# Substitutions in a minibinder against Maker140

The target, Maker140 from Drosophila busckii (possibly a single domain of it): MHRKMKSIVVIWLMCFALWALAEDTATTTNTDETDKYVLYNFVKANWFRAQAICASQNYTLISIPTYKVNEEINTYLLNSTEIIDEPIWASGSNLANVNRWSWYSTGATFTFRRFSSPPGTAPRCVAHNGLTGDWTALSCTSERYFMCEKRC

The starting minibinder, 74 residues long: DKIEKYIARGVKELKEMIKSGRYSAEEVALVAHRLALQLNVYDRLQLKKAGGGSHSHHHVHEERERLLERILRQ

A model of the two together, with the target as the first chain:
């Protein structure tokens, strides 16, 4: 009885805090940290073309080496005026070696993973779900929106 | 609806983090922040469905509360 009542009270306080944070977030999420990203939500491209489009602007497809970077990208996408309910391209792929996932923008092998389900061993590219922050391993030839990151 | 499932998952994650007591305040805050942003997306989608009038804010507020009540009963 008392343990259930404590859990319920904690959950309601958490909901109240979530409500308050949602109000603050709507007013305080305009930070300089979102300036490093460019979302291409007006053209779809396969993973190779998306990489080339970013490079033409002296940018690169995003890399997601840590949990904090993943949350930063989540924040950007969830605050976007256009809600994108499908995964968008990031620079991750196992094309060079199906047993090794790496960020092609940096060359770094994955140490942080957020796949929503095991990616398997087929040659794939990483797409980021902006609604959940999870990753999907998708056919690199499929056409999707994508996000670039600026260098420096 | 996709966003409702994602919010429910986020609530479950946050409940488990708090229940276990093994997570820092910063880790809990990051999950709570993401969940708050997901709730804002939900509100925007509900507002879009309702046509965006001023009485729609009351309806959207009620819909968010009903969603959270449903999720928290689990």

The binder has three helices. In the starting model, helix 2 lies across target Tyr67, Glu71, Thr75, Leu78 and Ile83. Helix 1 reaches the target loop around Leu131, and helices 1 and 3 both touch a hydrophobic stretch near the target's N-terminus.

All structures and binding outcomes here are computed, not measured. Each variant is compared with the parent sequence, meaning the best design up to that point.

## p.Leu14Phe + p.Gln38Met

The variant p.Leu14Phe + p.Gln38Met scores below the parent sequence and yields no reliable pose. In the parent, binder Leu14 in helix 1 grazes target Met14, while binder Gln38 in helix 2 rests on target Leu78 and hydrogen-bonds to the target backbone at Leu131. Methionine lacks the amide for that bond, a plausible cost, although the bulkier phenylalanine may contribute.

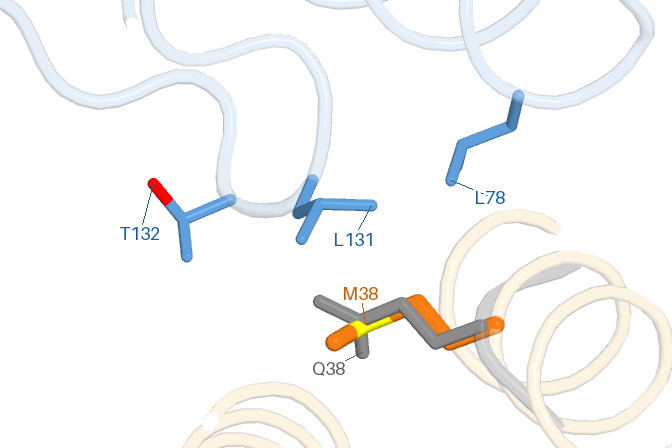
Binder p.Gln38Met near target Leu78, Leu131 and Thr132, with the old side chain gray, the new one orange and target residues blue. Each close-up shows one of several predicted models, with close polar atoms joined by dashes; the description keeps to bonds found in a majority of the models.

## p.Lys2Leu + p.Arg9Glu

The calculation disfavors p.Lys2Leu + p.Arg9Glu and cannot place the variant with confidence. In the parent's helix 1, Lys2 hydrogen-bonds to the backbone of target Asp85, and Arg9 forms a salt bridge with target Asp134. Leucine's side chain offers no hydrogen bond, and glutamate could repel the aspartate.

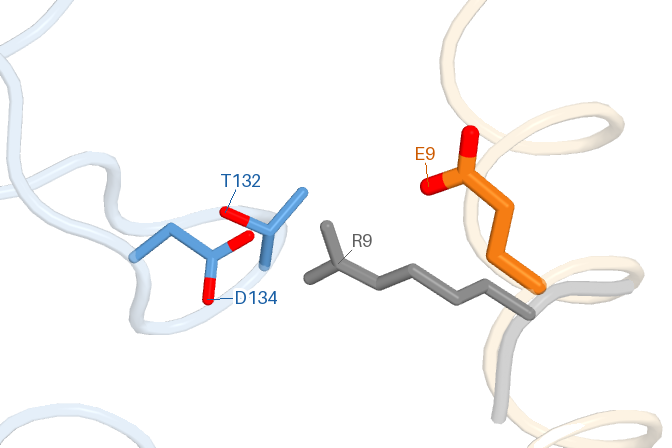
Binder p.Arg9Glu beside target Thr132 and Asp134.

## p.Val31Ala + p.His61Glu

With p.Val31Ala + p.His61Glu, the design scores far above the parent sequence and replaces it. Binder residue 31 in helix 2 only brushes target Tyr67 before and after, but the pose moves: binder Glu27 now lies against that tyrosine, and binder Leu30 against target Glu71. In helix 3, positions 61 and 64 both let go of target Trp19. The smaller alanine may let helix 2 settle closer, though its effect cannot be separated from that of binder Glu61.

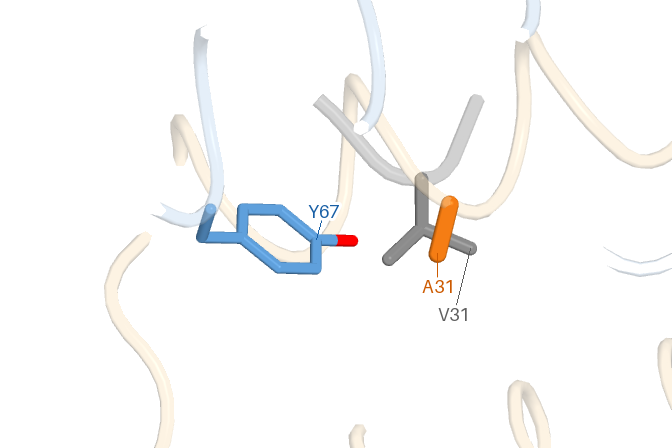
Binder p.Val31Ala next to target Tyr67.

## p.Leu37Ala + p.Gln38Tyr

The pair p.Leu37Ala + p.Gln38Tyr is predicted to be severely damaging, and no dependable pose emerges. Binder Leu37 covers target Thr75 and Leu78 in the parent, a surface that alanine is probably too short to fill. Next door, a tyrosine ring is unlikely to reproduce glutamine's hydrogen bond to the backbone of target Leu131.

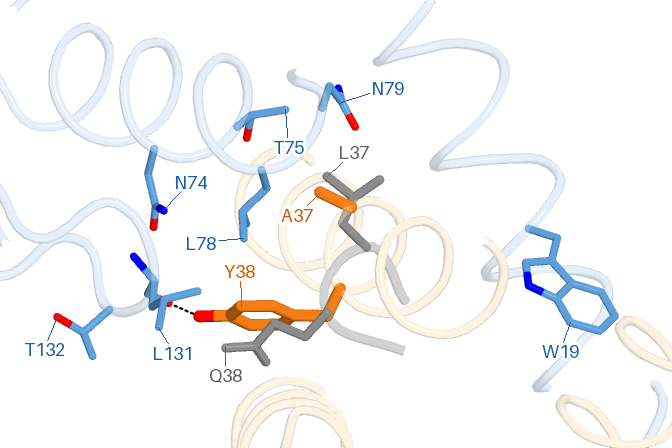
Binder p.Leu37Ala + p.Gln38Tyr amid target residues including Thr75, Leu78 and Leu131.

## p.Glu26Pro + p.Ala32Gly

By the score, p.Glu26Pro + p.Ala32Gly is inferior. Binder position 26 trades a salt bridge with target Lys68 for contact with target Asp24, and position 32, previously unengaged, skims target Ala17. The binder also moves onto target Ala20 and Leu21. These gains apparently fail to offset the lost charge pair or the tendency of proline and glycine to disturb a helix.

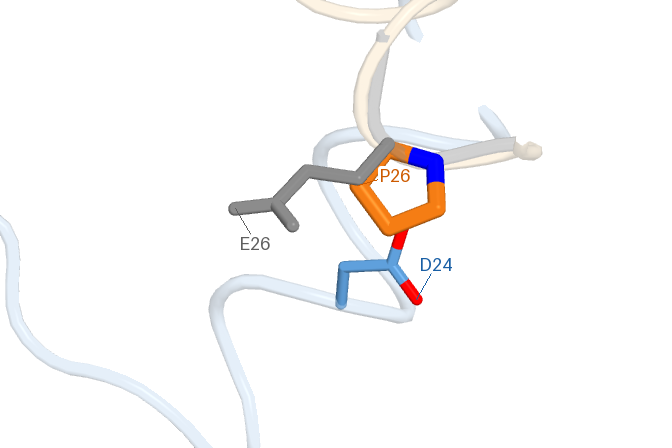
Binder p.Glu26Pro near target Asp24, with the parent overlaid on the new pose.

## p.Tyr6Asn + p.Leu30Gln

The variant p.Tyr6Asn + p.Leu30Gln is predicted to bind much more weakly, and its placement is uncertain. In the parent, binder Tyr6 leans on target Leu131 and Thr132, and binder Leu30 on target Tyr67 and Glu71. Polar amides at both positions presumably strip nonpolar packing from helices 1 and 2 at once.

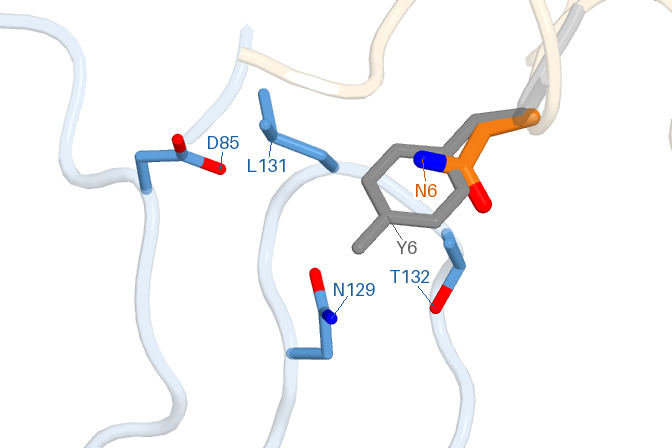
Binder p.Tyr6Asn, overlaid on the parent's pose, near target Asp85, Asn129, Leu131 and Thr132.

## p.Gly10Ser + p.Ala31Val

Combining p.Gly10Ser + p.Ala31Val puts the score far below the parent's. Binder position 10 still has no lasting target contact, and position 31 still grazes target Tyr67. However, binder Glu27, Leu30 and Arg34 lose their packing against target Tyr67, Glu71 and Asn74, respectively. This undoes the contacts that arrived with alanine, suggesting that branched valine props helix 2 away.

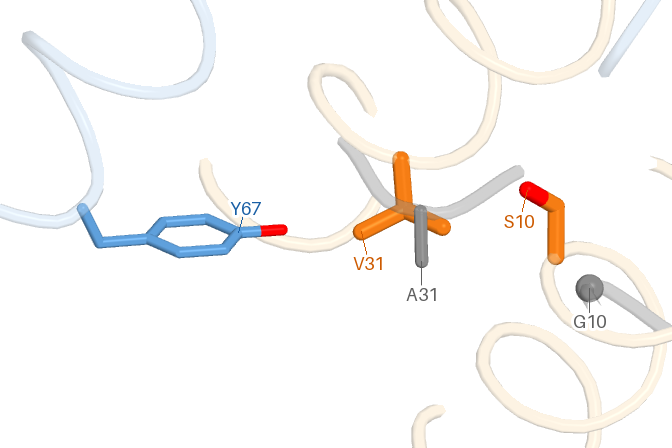
Binder p.Gly10Ser + p.Ala31Val with target Tyr67.

## p.Arg9Gln

The substitution p.Arg9Gln is predicted to be advantageous and joins the parent sequence. Binder Arg9 gives up its salt bridge with target Asp134, and the neutral glutamine makes only slight contact with target Thr132. The gain belongs to this substitution alone, yet the contacts do not explain it. A modelled salt bridge is not necessarily worth keeping.

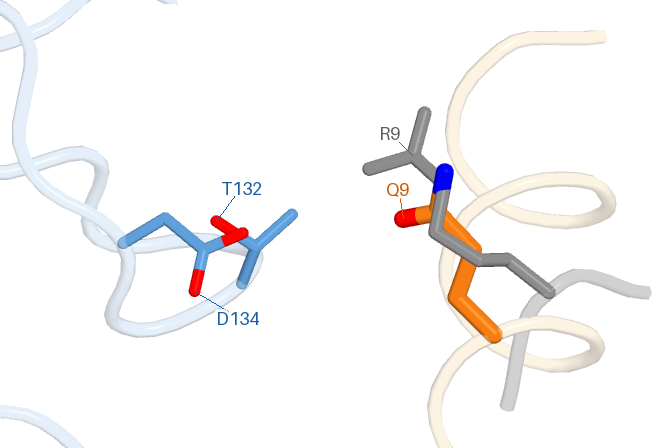
Binder p.Arg9Gln beside target Thr132 and Asp134.

## p.Glu26Gln + p.Glu69Gln

The pair p.Glu26Gln + p.Glu69Gln is disfavored by the calculation. In the parent, binder Glu26 pairs with target Lys68, and binder Glu69 in helix 3 touches target Trp12. The pose changes, and neither glutamine holds a stable contact. Glutamine keeps glutamate's shape without its charge, so this result, like the one with proline, hints that position 26 benefits from an acid.

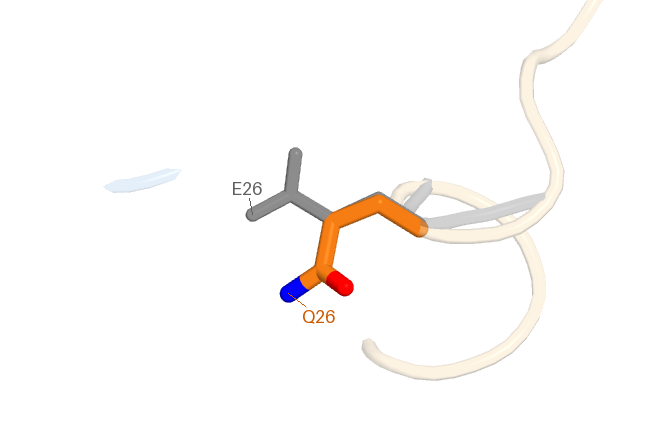
Binder p.Glu26Gln, with the parent overlaid on the new pose and no target residue near enough to draw.

## p.Ala31Gln + p.Leu72Tyr

Far weaker binding is predicted for p.Ala31Gln + p.Leu72Tyr, which has no trustworthy pose. In the parent, binder Ala31 lightly touches target Tyr67, and binder Leu72 in helix 3 sits against target Ile11. Both replacements are larger and more polar, so either could crowd its site.

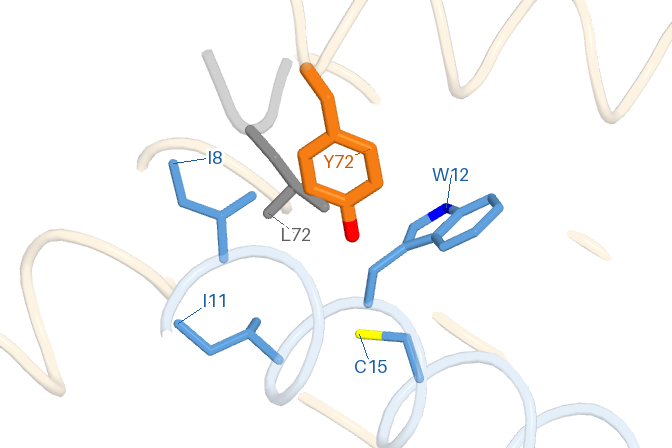
Binder p.Leu72Tyr among target Ile8, Ile11, Trp12 and Cys15.

## p.His33Met + p.Leu45Phe

The variant p.His33Met + p.Leu45Phe is greatly inferior by the score. As the binder repositions, its residue 33 exchanges faint contacts with target Ala22 and Thr75 for one with target Leu21. Binder Phe45 presses on target Ile83, which leucine only brushes in this parent. The local contacts give no clear reason for so large a drop.

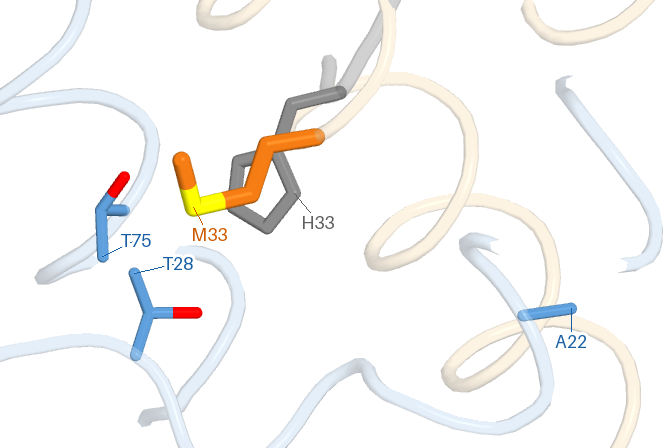
Binder p.His33Met with target Ala22, Thr28 and Thr75.

## p.Ala31Thr + p.Arg34Lys

The calculation strongly disfavors p.Ala31Thr + p.Arg34Lys. Binder Lys34 keeps the salt bridge to target Glu71, stays near the like charge of target Arg114 and adds a hydrogen bond to the backbone of target Thr132, but lacks arginine's packing against target Glu71 and Asn74. Binder Thr31 skims target Tyr67 as alanine does, yet in the altered pose binder Glu27 releases that tyrosine and binder Leu30 leaves target Lys68. Threonine's valine-like branching, the loss of arginine's flat guanidinium group, or both may be responsible.

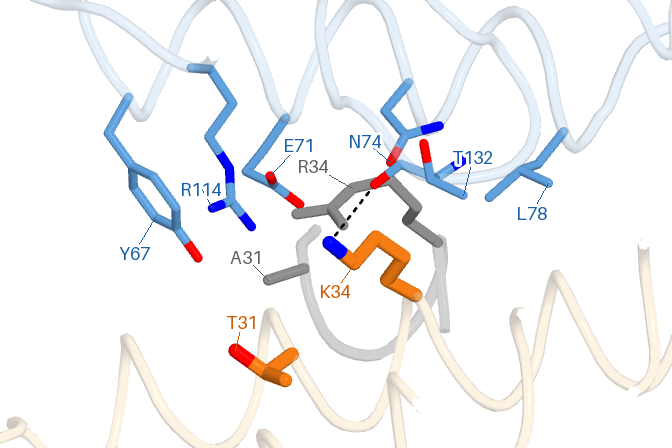
Binder p.Ala31Thr + p.Arg34Lys with target residues including Tyr67, Glu71, Asn74 and Thr132.

## p.Gly10Thr + p.Lys15Phe

The variant p.Gly10Thr + p.Lys15Phe is predicted to bind more tightly and becomes the parent sequence. Binder Lys15 has no persistent contact in the preceding parent, whereas Phe15 meets target Val10 in an adjusted pose. An aromatic ring suits that hydrophobic stretch. Binder position 10 stays unengaged, but replacing flexible glycine may steady helix 1, so either substitution could contribute.

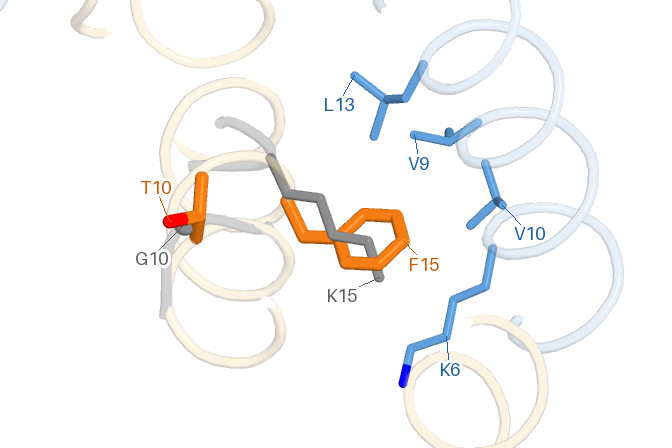
Binder p.Gly10Thr + p.Lys15Phe with target Lys6, Val9, Val10 and Leu13.

## p.Leu45Glu + p.Val60Ser

With p.Leu45Glu + p.Val60Ser, the design scores below the parent sequence. Binder position 45 loses its hold on target Ile83, while position 60 in helix 3 has no regular partner either way. The binder moves, and its Phe15, Val41 and Arg44 come off target Val10, Leu78 and Ile83, respectively. A carboxylate is probably a poor match for the nonpolar patch at target Ile83.

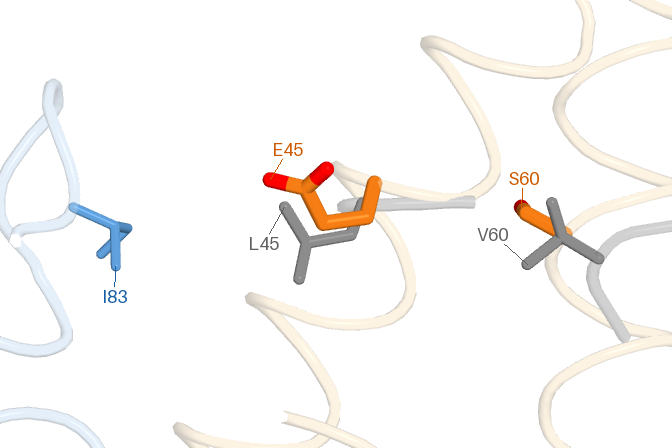
Binder p.Leu45Glu + p.Val60Ser with target Ile83.

## p.Ala31Val + p.Leu45Ile

The pair p.Ala31Val + p.Leu45Ile is predicted to be highly damaging. Binder Ile45 preserves leucine's contact with target Ile83. Binder Val31, however, lacks the backbone hydrogen bond that Ala31 now makes to target Tyr67, and binder Phe15, Leu30 and Arg34 lose contact with target Val10, Lys68 and Asn74, respectively. Valine is again the likelier cause.

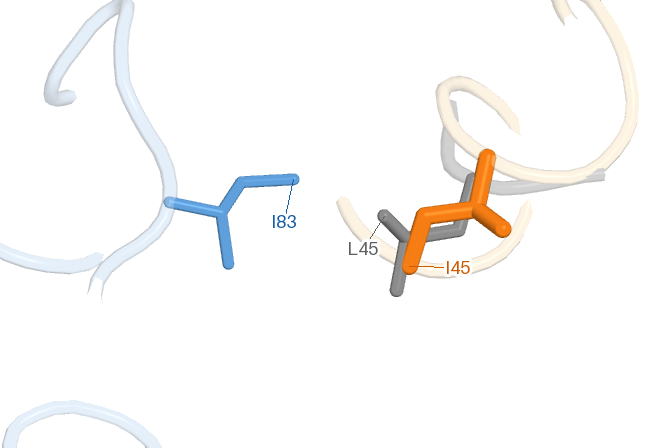
Binder p.Leu45Ile beside target Ile83.

## p.His33Asn

The substitution p.His33Asn is predicted to be tolerated, scoring about level with the parent sequence, which is retained. Binder His33 rests on target Thr75, whereas the smaller asparagine only grazes it and target Asp24. The ring's packing therefore seems to add little.

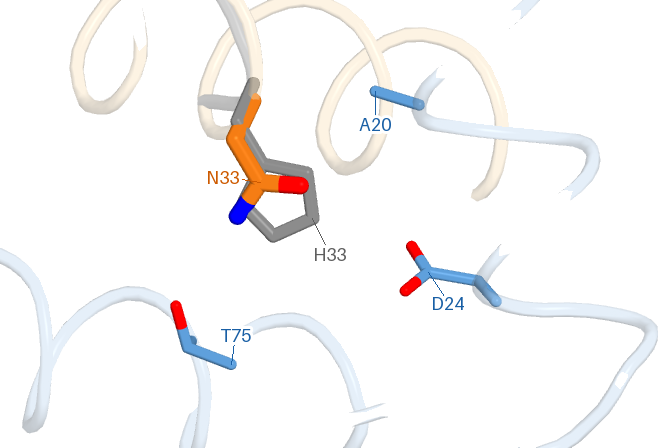
Binder p.His33Asn with target Ala20, Asp24 and Thr75.

## The resulting design

The best sequence overall: DKIEKYIAQTVKELFEMIKSGRYSAEEVALAAHRLALQLNVYDRLQLKKAGGGSHSHHHVEEERERLLERILRQ

It carries p.Arg9Gln + p.Gly10Thr + p.Lys15Phe + p.Val31Ala + p.His61Glu, scores far above the start and has a confidently predicted interface.

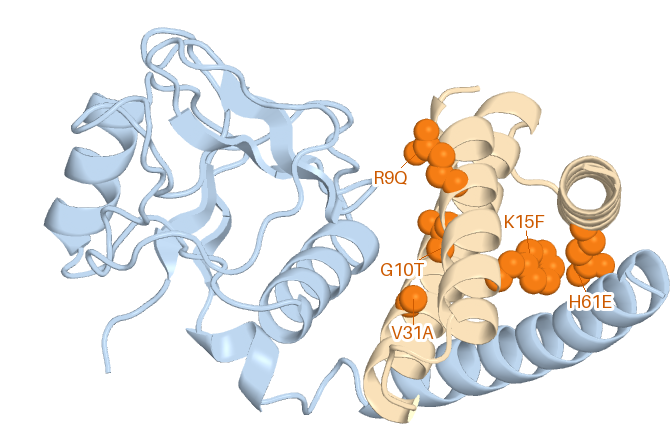
The final complex, with the target pale blue, the binder pale orange and side chains that differ from the start as orange spheres.

## What Maker140 wants from a binder

The predictions favor an interface carried by binder helix 2. Its nonpolar Leu30, Leu37, Val41 and Leu45 cover the target surface from Tyr67 through Leu78 to Ile83. Its acidic Glu26 and basic Arg34 pair with target Lys68 and Glu71, and its Gln38 and Arg44 hydrogen-bond to the target backbone. A small alanine at binder position 31 is the most consistent preference, though it is never tested alone.

In helix 1, the favored design has aromatic Tyr6 against target Leu131 and Thr132, and Phe15 against target Val10. Glutamine is preferred to arginine at binder position 9, while position 33 in helix 2 accepts histidine or asparagine.

The calculations disfavor variants that enlarge binder residue 31, remove the acid at 26, shorten Leu37, replace Arg34 or Gln38, or put amides or acids at positions 6, 30 or 45. These cautions come from paired substitutions, so each is an inference about the individual position.